# Design review of a minibinder against Kyrpidia FliW

The target was the flagellar assembly factor FliW from Kyrpidia.

Target sequence: MGTQIWTRRGNGMNATTAGSSRTGGSAADVPLIRFEGGIPGFPDVRAFVLQTIPDHERWFRLIGEEGEPAFLVVDPFLIVPDYEIEVPDDLLPGAKQEDVMVLAIVRVPEDPREATVNLRAPLVVDMRHRRGVQWVPTESPHSLRHPLFPHRPEAVGV

Starting binder sequence: SKTERKIAKLKKELAKLMKKLRKNKRKLKKLLAAGGKDKKAVKKYKKRVAELSAQVLLVLIKLVQNERKLKEERKAAAASGGGAAAALNQ

Co-folded model of the target and the binder:
Amino acid sequence: MGTQIWTRRGNGMNATTAGSSRTGGSAADVPLIRFEGGIPGFPDVRAFVLQTIPDHERWFRLIGEEGEPAFLVVDPFLIVPDYEIEVPDDLLPGAKQEDVMVLAIVRVPEDPREATVNLRAPLVVDMRHRRGVQWVPTESPHSLRHPLFPHRPEAVGV
Amino acid sequence: SKTERKIAKLKKELAKLMKKLRKNKRKLKKLLAAGGKDKKAVKKYKKRVAELSAQVLLVLIKLVQNERKLKEERKAAAASGGGAAAALNQ
């Protein structure tokens, strides 16, 4: 109907151009990503900065323009290489697939080894027009709490 | 202050791991640029890079955890009324 399946090879945009810092001393040049509906739990925060993490491509910090909230996010295709998500055609009108980044929020529990990734409701960001939305499908095969660190096999019966 | 000290310690650990990761990535790159003929060495360094990357991720998660804890401590000291995050993002 009005949906598409995204099985994208990694996110296509270079996040370096989306990451912002104060260069030349002008705050007016900080590239912000607008979430017009906010992010669930933070409806009043509509502008975020996406920051790269050195030597960890596909991992980012997503930070509200006032410094909070702060999220650790990851390209879900890095976590599940055959990741697929069904997205309405009108979720980001006018967005080209090549300009879109899909980012999954990392849930940070008390034990870091138990960290999970929200694969069910990813953030979808049009990097060309600098706008994003958390896509929350009514039905999804994906987990809200996909383990980030899979349990290692142990020697059984020894 | 206890949380601040832990954040500083984690930042030091992160820098150390990043340095190790960079060194091992360079070694792997050199092996691959030489044609990747030493398959055992390539496999060994790919494993090392993956293990170091996982360690970096664990430290980053601990860092984020402690940064959030510090903000919550300062917020509680100033006033009540912490925001409840939706289950999707918490």
């Amino acid at each position: 109907m009005g949906t598409q399946i995204w099985t994208r090879r990694g996110n296509g945009m270079n996040a370096t151009t989306a990451g912002s810092s104060r260069t030349g001393g002008s705050a007016a040049d900080v590239p912000l990503i607008r979430f017009e509906g906010g992010i669930p739990g933070f409806p009043d925060v509509r502008a975020f900065v996406l920051q790269t993490i050195p030597d960890h491509e596909r991992w980012f910090r997503l930070i509200g323009e006032e410094g909070e909230p702060a999220f650790l996010v990851v390209d879900p295709f890095l976590i599940v290489p055959d990741y697929e998500i069904e997205v309405p055609d009108d979720l980001l009108p006018g967005a080209k697939q090549e300009d879109v980044m899909v980012l999954a929020i990392v849930r940070v529990p008390e034990d870091p080894r138990e960290a999970t990734v929200n694969l069910r409701a990813p953030l979808v960001v049009d990097m060309r027009h600098r706008r994003g939305v958390q896509w929350v499908p009514t039905e999804s095969p994906h987990s809200l709490r996909h383990p980030l660190f899979p349990h290692r096999p142990e020697a059984v019966g020894v | 202050s206890k949380t601040e000290r832990k954040i500083a310690k984690l930042k030091k650990e992160l820098a150390k791991l990043m340095k190790k990761l960079r060194k091992n990535k360079r070694k792997l790159k050199k092996l691959l640029a030489a044609g990747g003929k030493d398959k055992k060495a390539v496999k060994k360094y790919k494993k090392r890079v993956a293990e170091l990357s996982a360690q970096v991720l664990l430290v980053l998660i601990k860092l984020v955890q402690n940064e959030r804890k510090l903000k919550e401590e300062r917020k509680a000291a100033a006033a009540s009324g912490g925001g409840a995050a939706a289950a999707l993002n918490q």

All structures and binding effects described here were predicted by computation, and none is an experimental finding.

## Arg22 to Asp

Replacing the binder's Arg22 with Asp left predicted binding basically where it was. The arginine, in helix 1, had only grazed target Asp55, and the aspartate found no lasting partner. The binder adopted a different pose without benefit, so the starting design remained the incumbent.

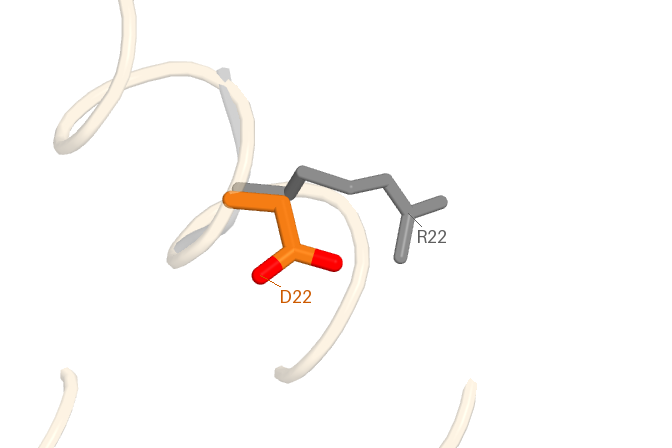
Arg22 to Asp, with the old binder laid onto the new pose, the old side chain gray and the new orange; target residues, blue in close-ups, are too distant to appear here. These views use one predicted model apiece and draw its polar contacts as dashes; the text goes by what most predictions agree on, which may be fewer bonds.

## Leu58 to Phe

With Leu58 to Phe, predicted affinity diminished versus the incumbent. The leucine, in helix 2, had rested against target Pro112, Arg113 and Phe149. Phenylalanine only brushed these loop residues and the pose shifted, suggesting that the ring was too bulky to settle there. Leu58 stayed.

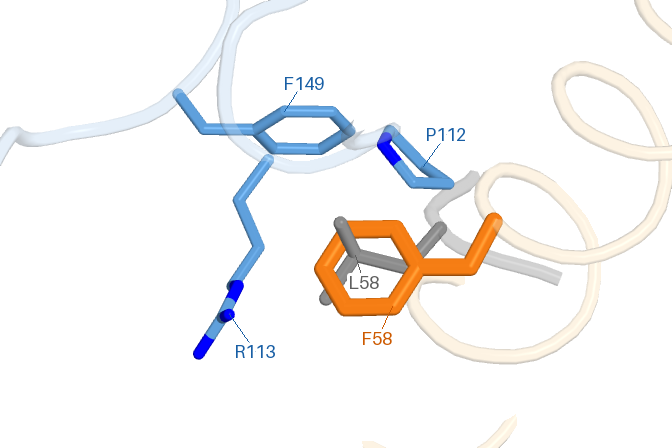
Leu58 to Phe beside target Pro112, Arg113 and Phe149.

## Lys62 to Val and Arg68 to Ile

Together, Lys62 to Val and Arg68 to Ile were predicted to be affinity-reducing. In helix 2 of the incumbent, Lys62 lay against target Pro112, while Arg68 hydrogen-bonded to the backbone of target Ala70. The candidate could not be placed reliably on FliW, and this result alone could not divide the blame. Neither replacement was kept.

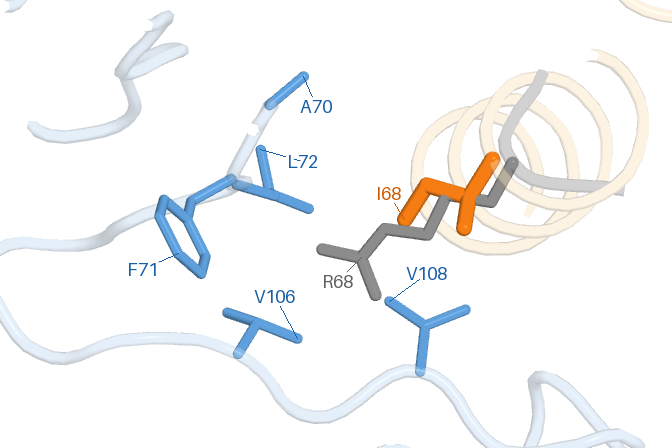
Arg68 to Ile in the double variant, laid onto the earlier pose near target Ala70, Leu72 and Val108.

## Arg68 to Phe

Arg68 to Phe pushed modelled binding downward. A phenyl ring cannot donate the hydrogen bond that arginine made to the target's strand backbone at Ala70. That loss was a plausible cause, although no dependable pose emerged to confirm it, and the candidate was dropped.

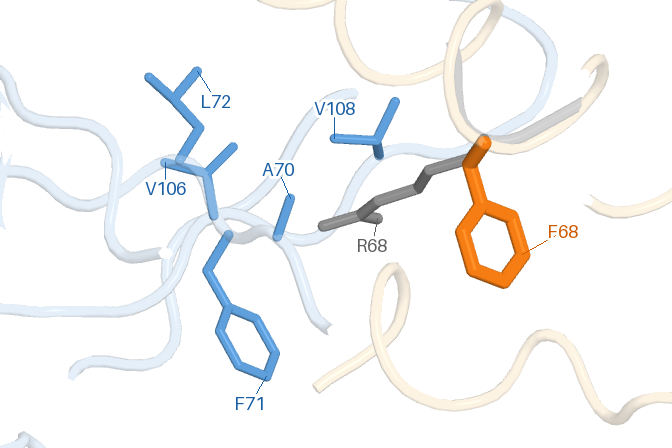
Arg68 to Phe, laid onto the earlier pose near target Ala70, Phe71 and Leu72.

## Arg68 to Ile

Expected affinity also fell below the incumbent's with Arg68 to Ile alone, and the pose was again uncertain. This replacement therefore did harm without any change at binder position 62. Both hydrophobic substitutes had fared poorly, suggesting that position 68 needed a polar interaction with the target.

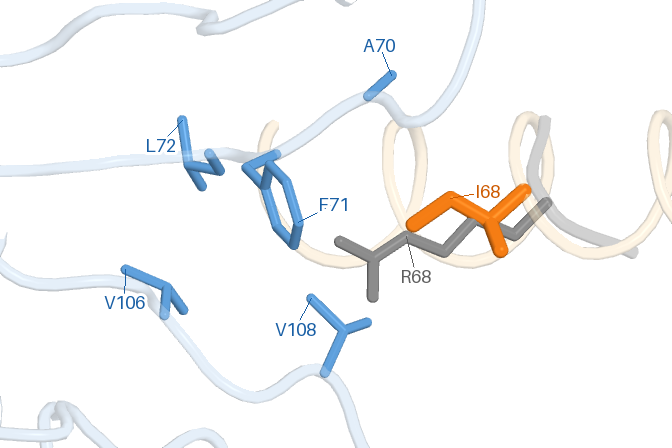
Arg68 to Ile alone, laid onto the earlier pose near target Ala70, Val106 and Val108.

## Lys25 to His

Lys25 to His was computed to be affinity-reducing. From helix 1, the lysine had hydrogen-bonded to the backbone of target Asp55. The shorter histidine may have been unable to span that gap, but its position on the target was too uncertain to tell. Lys25 was retained.

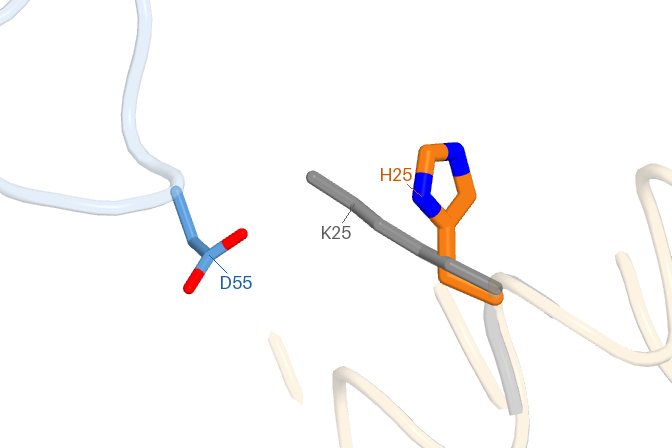
Lys25 to His, laid onto the earlier pose beside target Asp55.

## Ile61 to Leu

Ile61 to Leu pushed predicted binding sharply upward. The isoleucine, in helix 2, had contacted target Val108, Pro112, Ala115 and Phe149; leucine exchanged Ala115 for the strand residue Trp59. As the pose shifted, binder Leu60 gained packing against target His56, and binder Lys71 formed a salt bridge with target Glu68.

Leucine is the same size as isoleucine but branches farther from the backbone, which probably suited this hydrophobic patch better. The candidate became the incumbent.

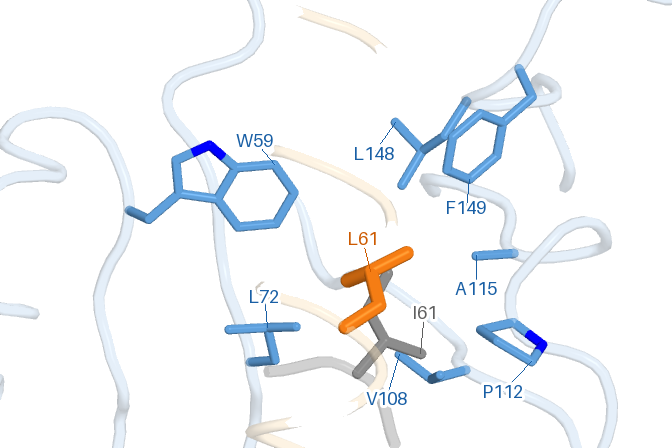
Ile61 to Leu among target Trp59, Val108, Pro112, Ala115 and Phe149.

## Leu60 to Phe

With Leu60 to Phe, modelled affinity improved over the incumbent. This helix 2 leucine had touched target His56 and Trp59, and phenylalanine kept both while reaching Ile53. Its broad ring likely covered more of this partly aromatic surface. Phe60 was carried forward with Leu61.

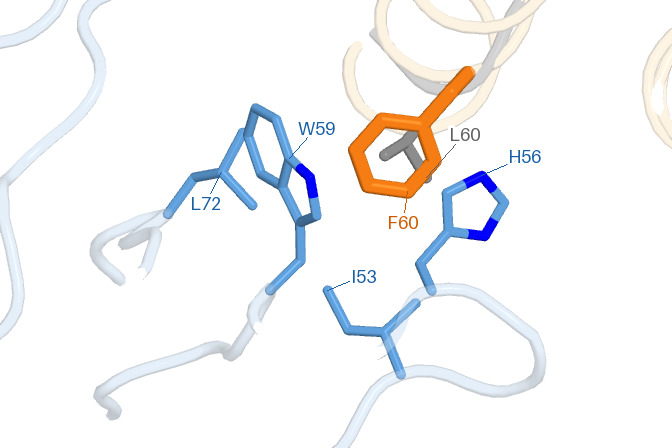
Leu60 to Phe beside target Ile53, His56, Trp59 and Leu72.

## Leu14 to Gln

Leu14 to Gln was affinity-neutral in the prediction. In helix 1, packing against target His56 gave way to a hydrogen bond with the same residue, and binder Phe60 picked up target Leu72. The new interactions apparently did no more than offset the old, and the incumbent stood.

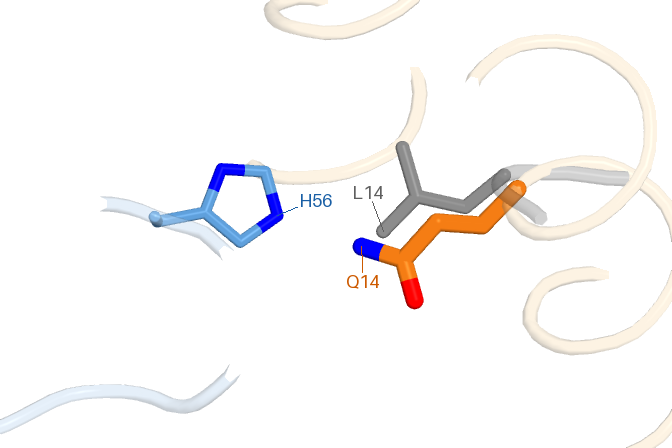
Leu14 to Gln beside target His56.

## Phe60 to Ile and Ala86 to Asn

Phe60 to Ile with Ala86 to Asn drove computed binding steeply downward. Isoleucine held on to target His56 but lost Ile53 and Trp59. In the shifted pose, binder Leu58 also lost target Arg113, although binder Leu61 gained target Pro112 and binder Glu72 moved away from the like charge of target Glu68.

Position 86, farther along helix 2, made no persistent contact in either form. Losing the ring was thus the likelier cause, though it was not tested separately. Both replacements were discarded.

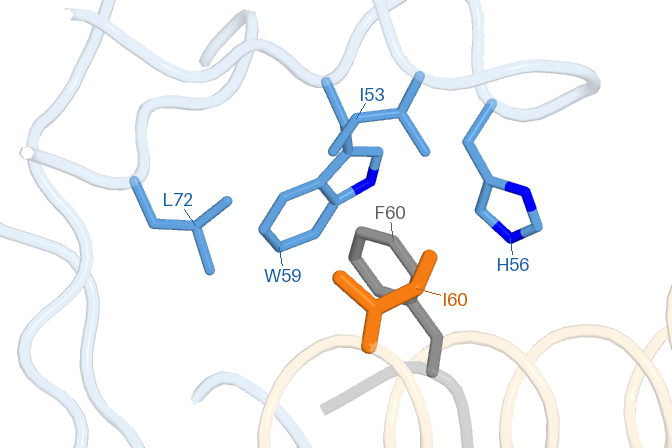
Phe60 to Ile beside target Ile53, His56, Trp59 and Leu72.

## Leu61 to Ile

Returning Leu61 to Ile diminished predicted affinity versus the incumbent. In this comparison leucine contacted target Trp59, Val108 and Phe149, whereas isoleucine contacted Trp59, Val108, Pro112 and Leu148. Isoleucine thus trailed even when it reached Trp59, pointing to overall fit more than any single partner. Leu61 stayed.

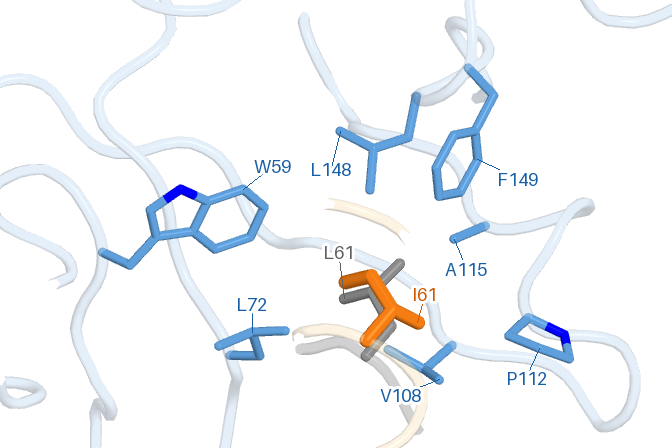
Leu61 to Ile among target Trp59, Val108, Pro112, Leu148 and Phe149.

## Leu14 to Tyr and Val64 to Leu

The pairing of Leu14 to Tyr and Val64 to Leu was modelled as affinity-reducing. Tyrosine preserved the packing against target His56 and added a hydrogen bond to it, while position 64, in helix 2, still met target Leu72. These contacts did not explain the decline, and neither replacement was adopted.

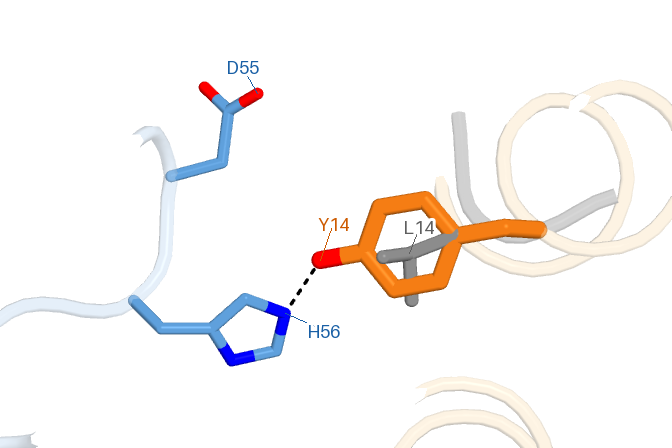
Leu14 to Tyr beside target Asp55 and His56.

## Leu61 to Gln

Leu61 to Gln sent expected binding far downward. Glutamine still lay against target Trp59 and Phe149 but lost Val108, and the binder took a different pose. Placing a polar amide among these nonpolar side chains was probably costly. The incumbent kept its leucine.

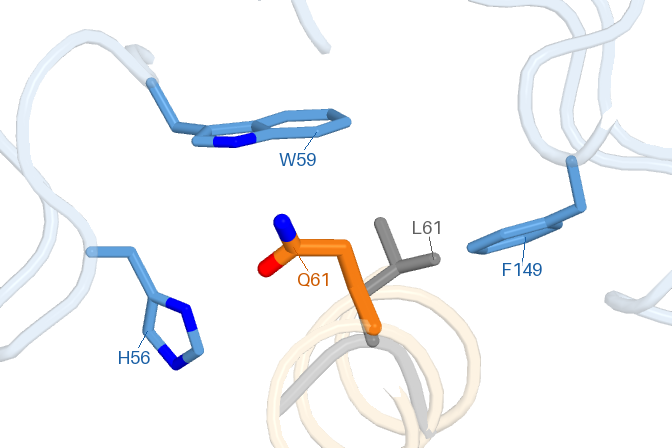
Leu61 to Gln, with the old binder laid onto the new pose near target His56, Trp59 and Phe149.

## Leu14 to His and Arg68 to Asp

With Leu14 to His and Arg68 to Asp, predicted affinity improved over the incumbent. Histidine traded packing against target His56 for a hydrogen bond. Binder Arg68 by now only skimmed target Val108, whereas aspartate formed a salt bridge with target Arg61. Meanwhile, binder Glu67 lost its own bridge to that arginine, and binder Lys71 lost its bridge to target Glu68.

The neutral result for Gln14, which also hydrogen-bonded to target His56, hinted that Asp68 mattered more, but neither replacement was tested alone. Both entered the new incumbent.

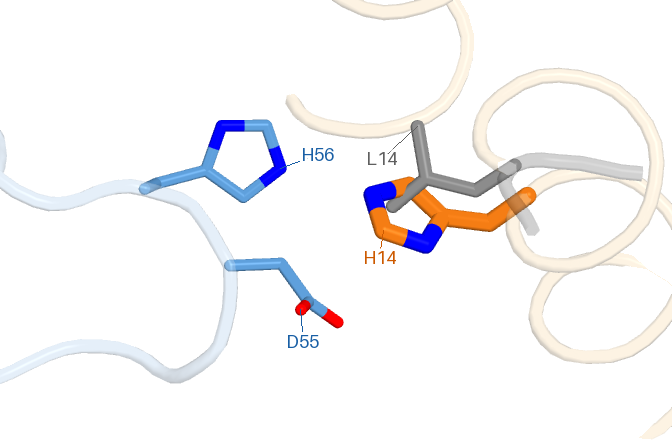
Leu14 to His beside target Asp55 and His56.

## Ala54 to Ile

Ala54 to Ile was predicted to be strongly affinity-reducing. The alanine, in helix 2, had made only glancing contact with target Phe149. Isoleucine instead met target Leu72 in a different pose, suggesting that the previous arrangement had no room for a larger, branched side chain. Ala54 was kept.

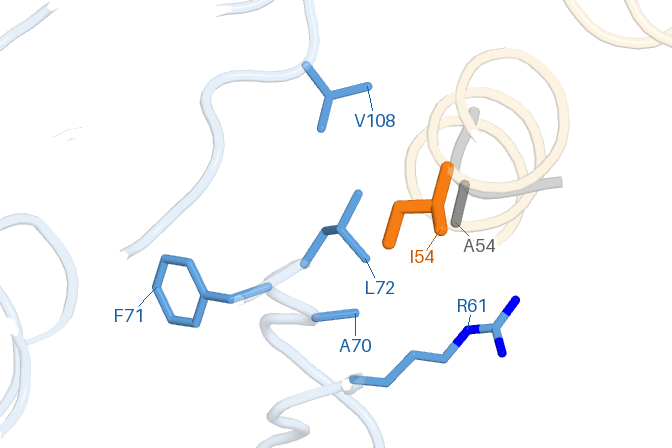
Ala54 to Ile, with the old binder laid onto the new pose near target Arg61, Leu72 and Val108.

## The best design and what FliW wants from a binder

The best design combined Leu14 to His, Leu60 to Phe, Ile61 to Leu and Arg68 to Asp. Its predicted binding was far better than the starting design's, and its interface was modelled with confidence.

Final binder sequence: SKTERKIAKLKKEHAKLMKKLRKNKRKLKKLLAAGGKDKKAVKKYKKRVAELSAQVLLVFLKLVQNEDKLKEERKAAAASGGGAAAALNQ

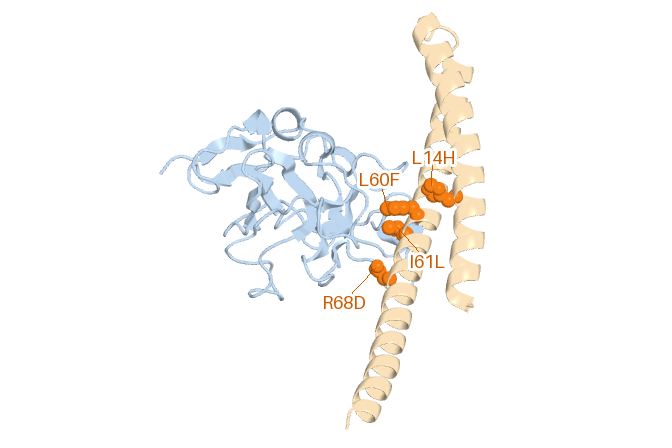
The whole final complex, with the target pale blue, the binder pale orange and side chains that differ from the start as orange spheres.

The predictions favored a closely fitted hydrophobic face on helix 2. The clearest preferences were leucine at binder position 61, against target Trp59, Val108, Pro112 and Phe149, and phenylalanine at 60, against target Ile53, His56, Trp59 and Leu72. Binder Leu57, Leu58, Lys62 and Val64 extended the packing, and binder Gln65, never varied, hydrogen-bonded to the target backbone at Pro109 and Glu110.

Around that core, the favored design used polar partners: binder His14 with target His56 and binder Asp68 with target Arg61, supported only as a pair. Binder Arg22 and Lys75 formed salt bridges with target Asp55 and Glu68, respectively.

The predictions argued against added bulk at binder positions 54 and 58, isoleucine or glutamine at 61 and, in the starting background, histidine at 25 or hydrophobic residues at 68. Isoleucine at 60 was also suspect. Overall, they favored side chains whose shape matched the surface, and additional contacts alone did not ensure a better design.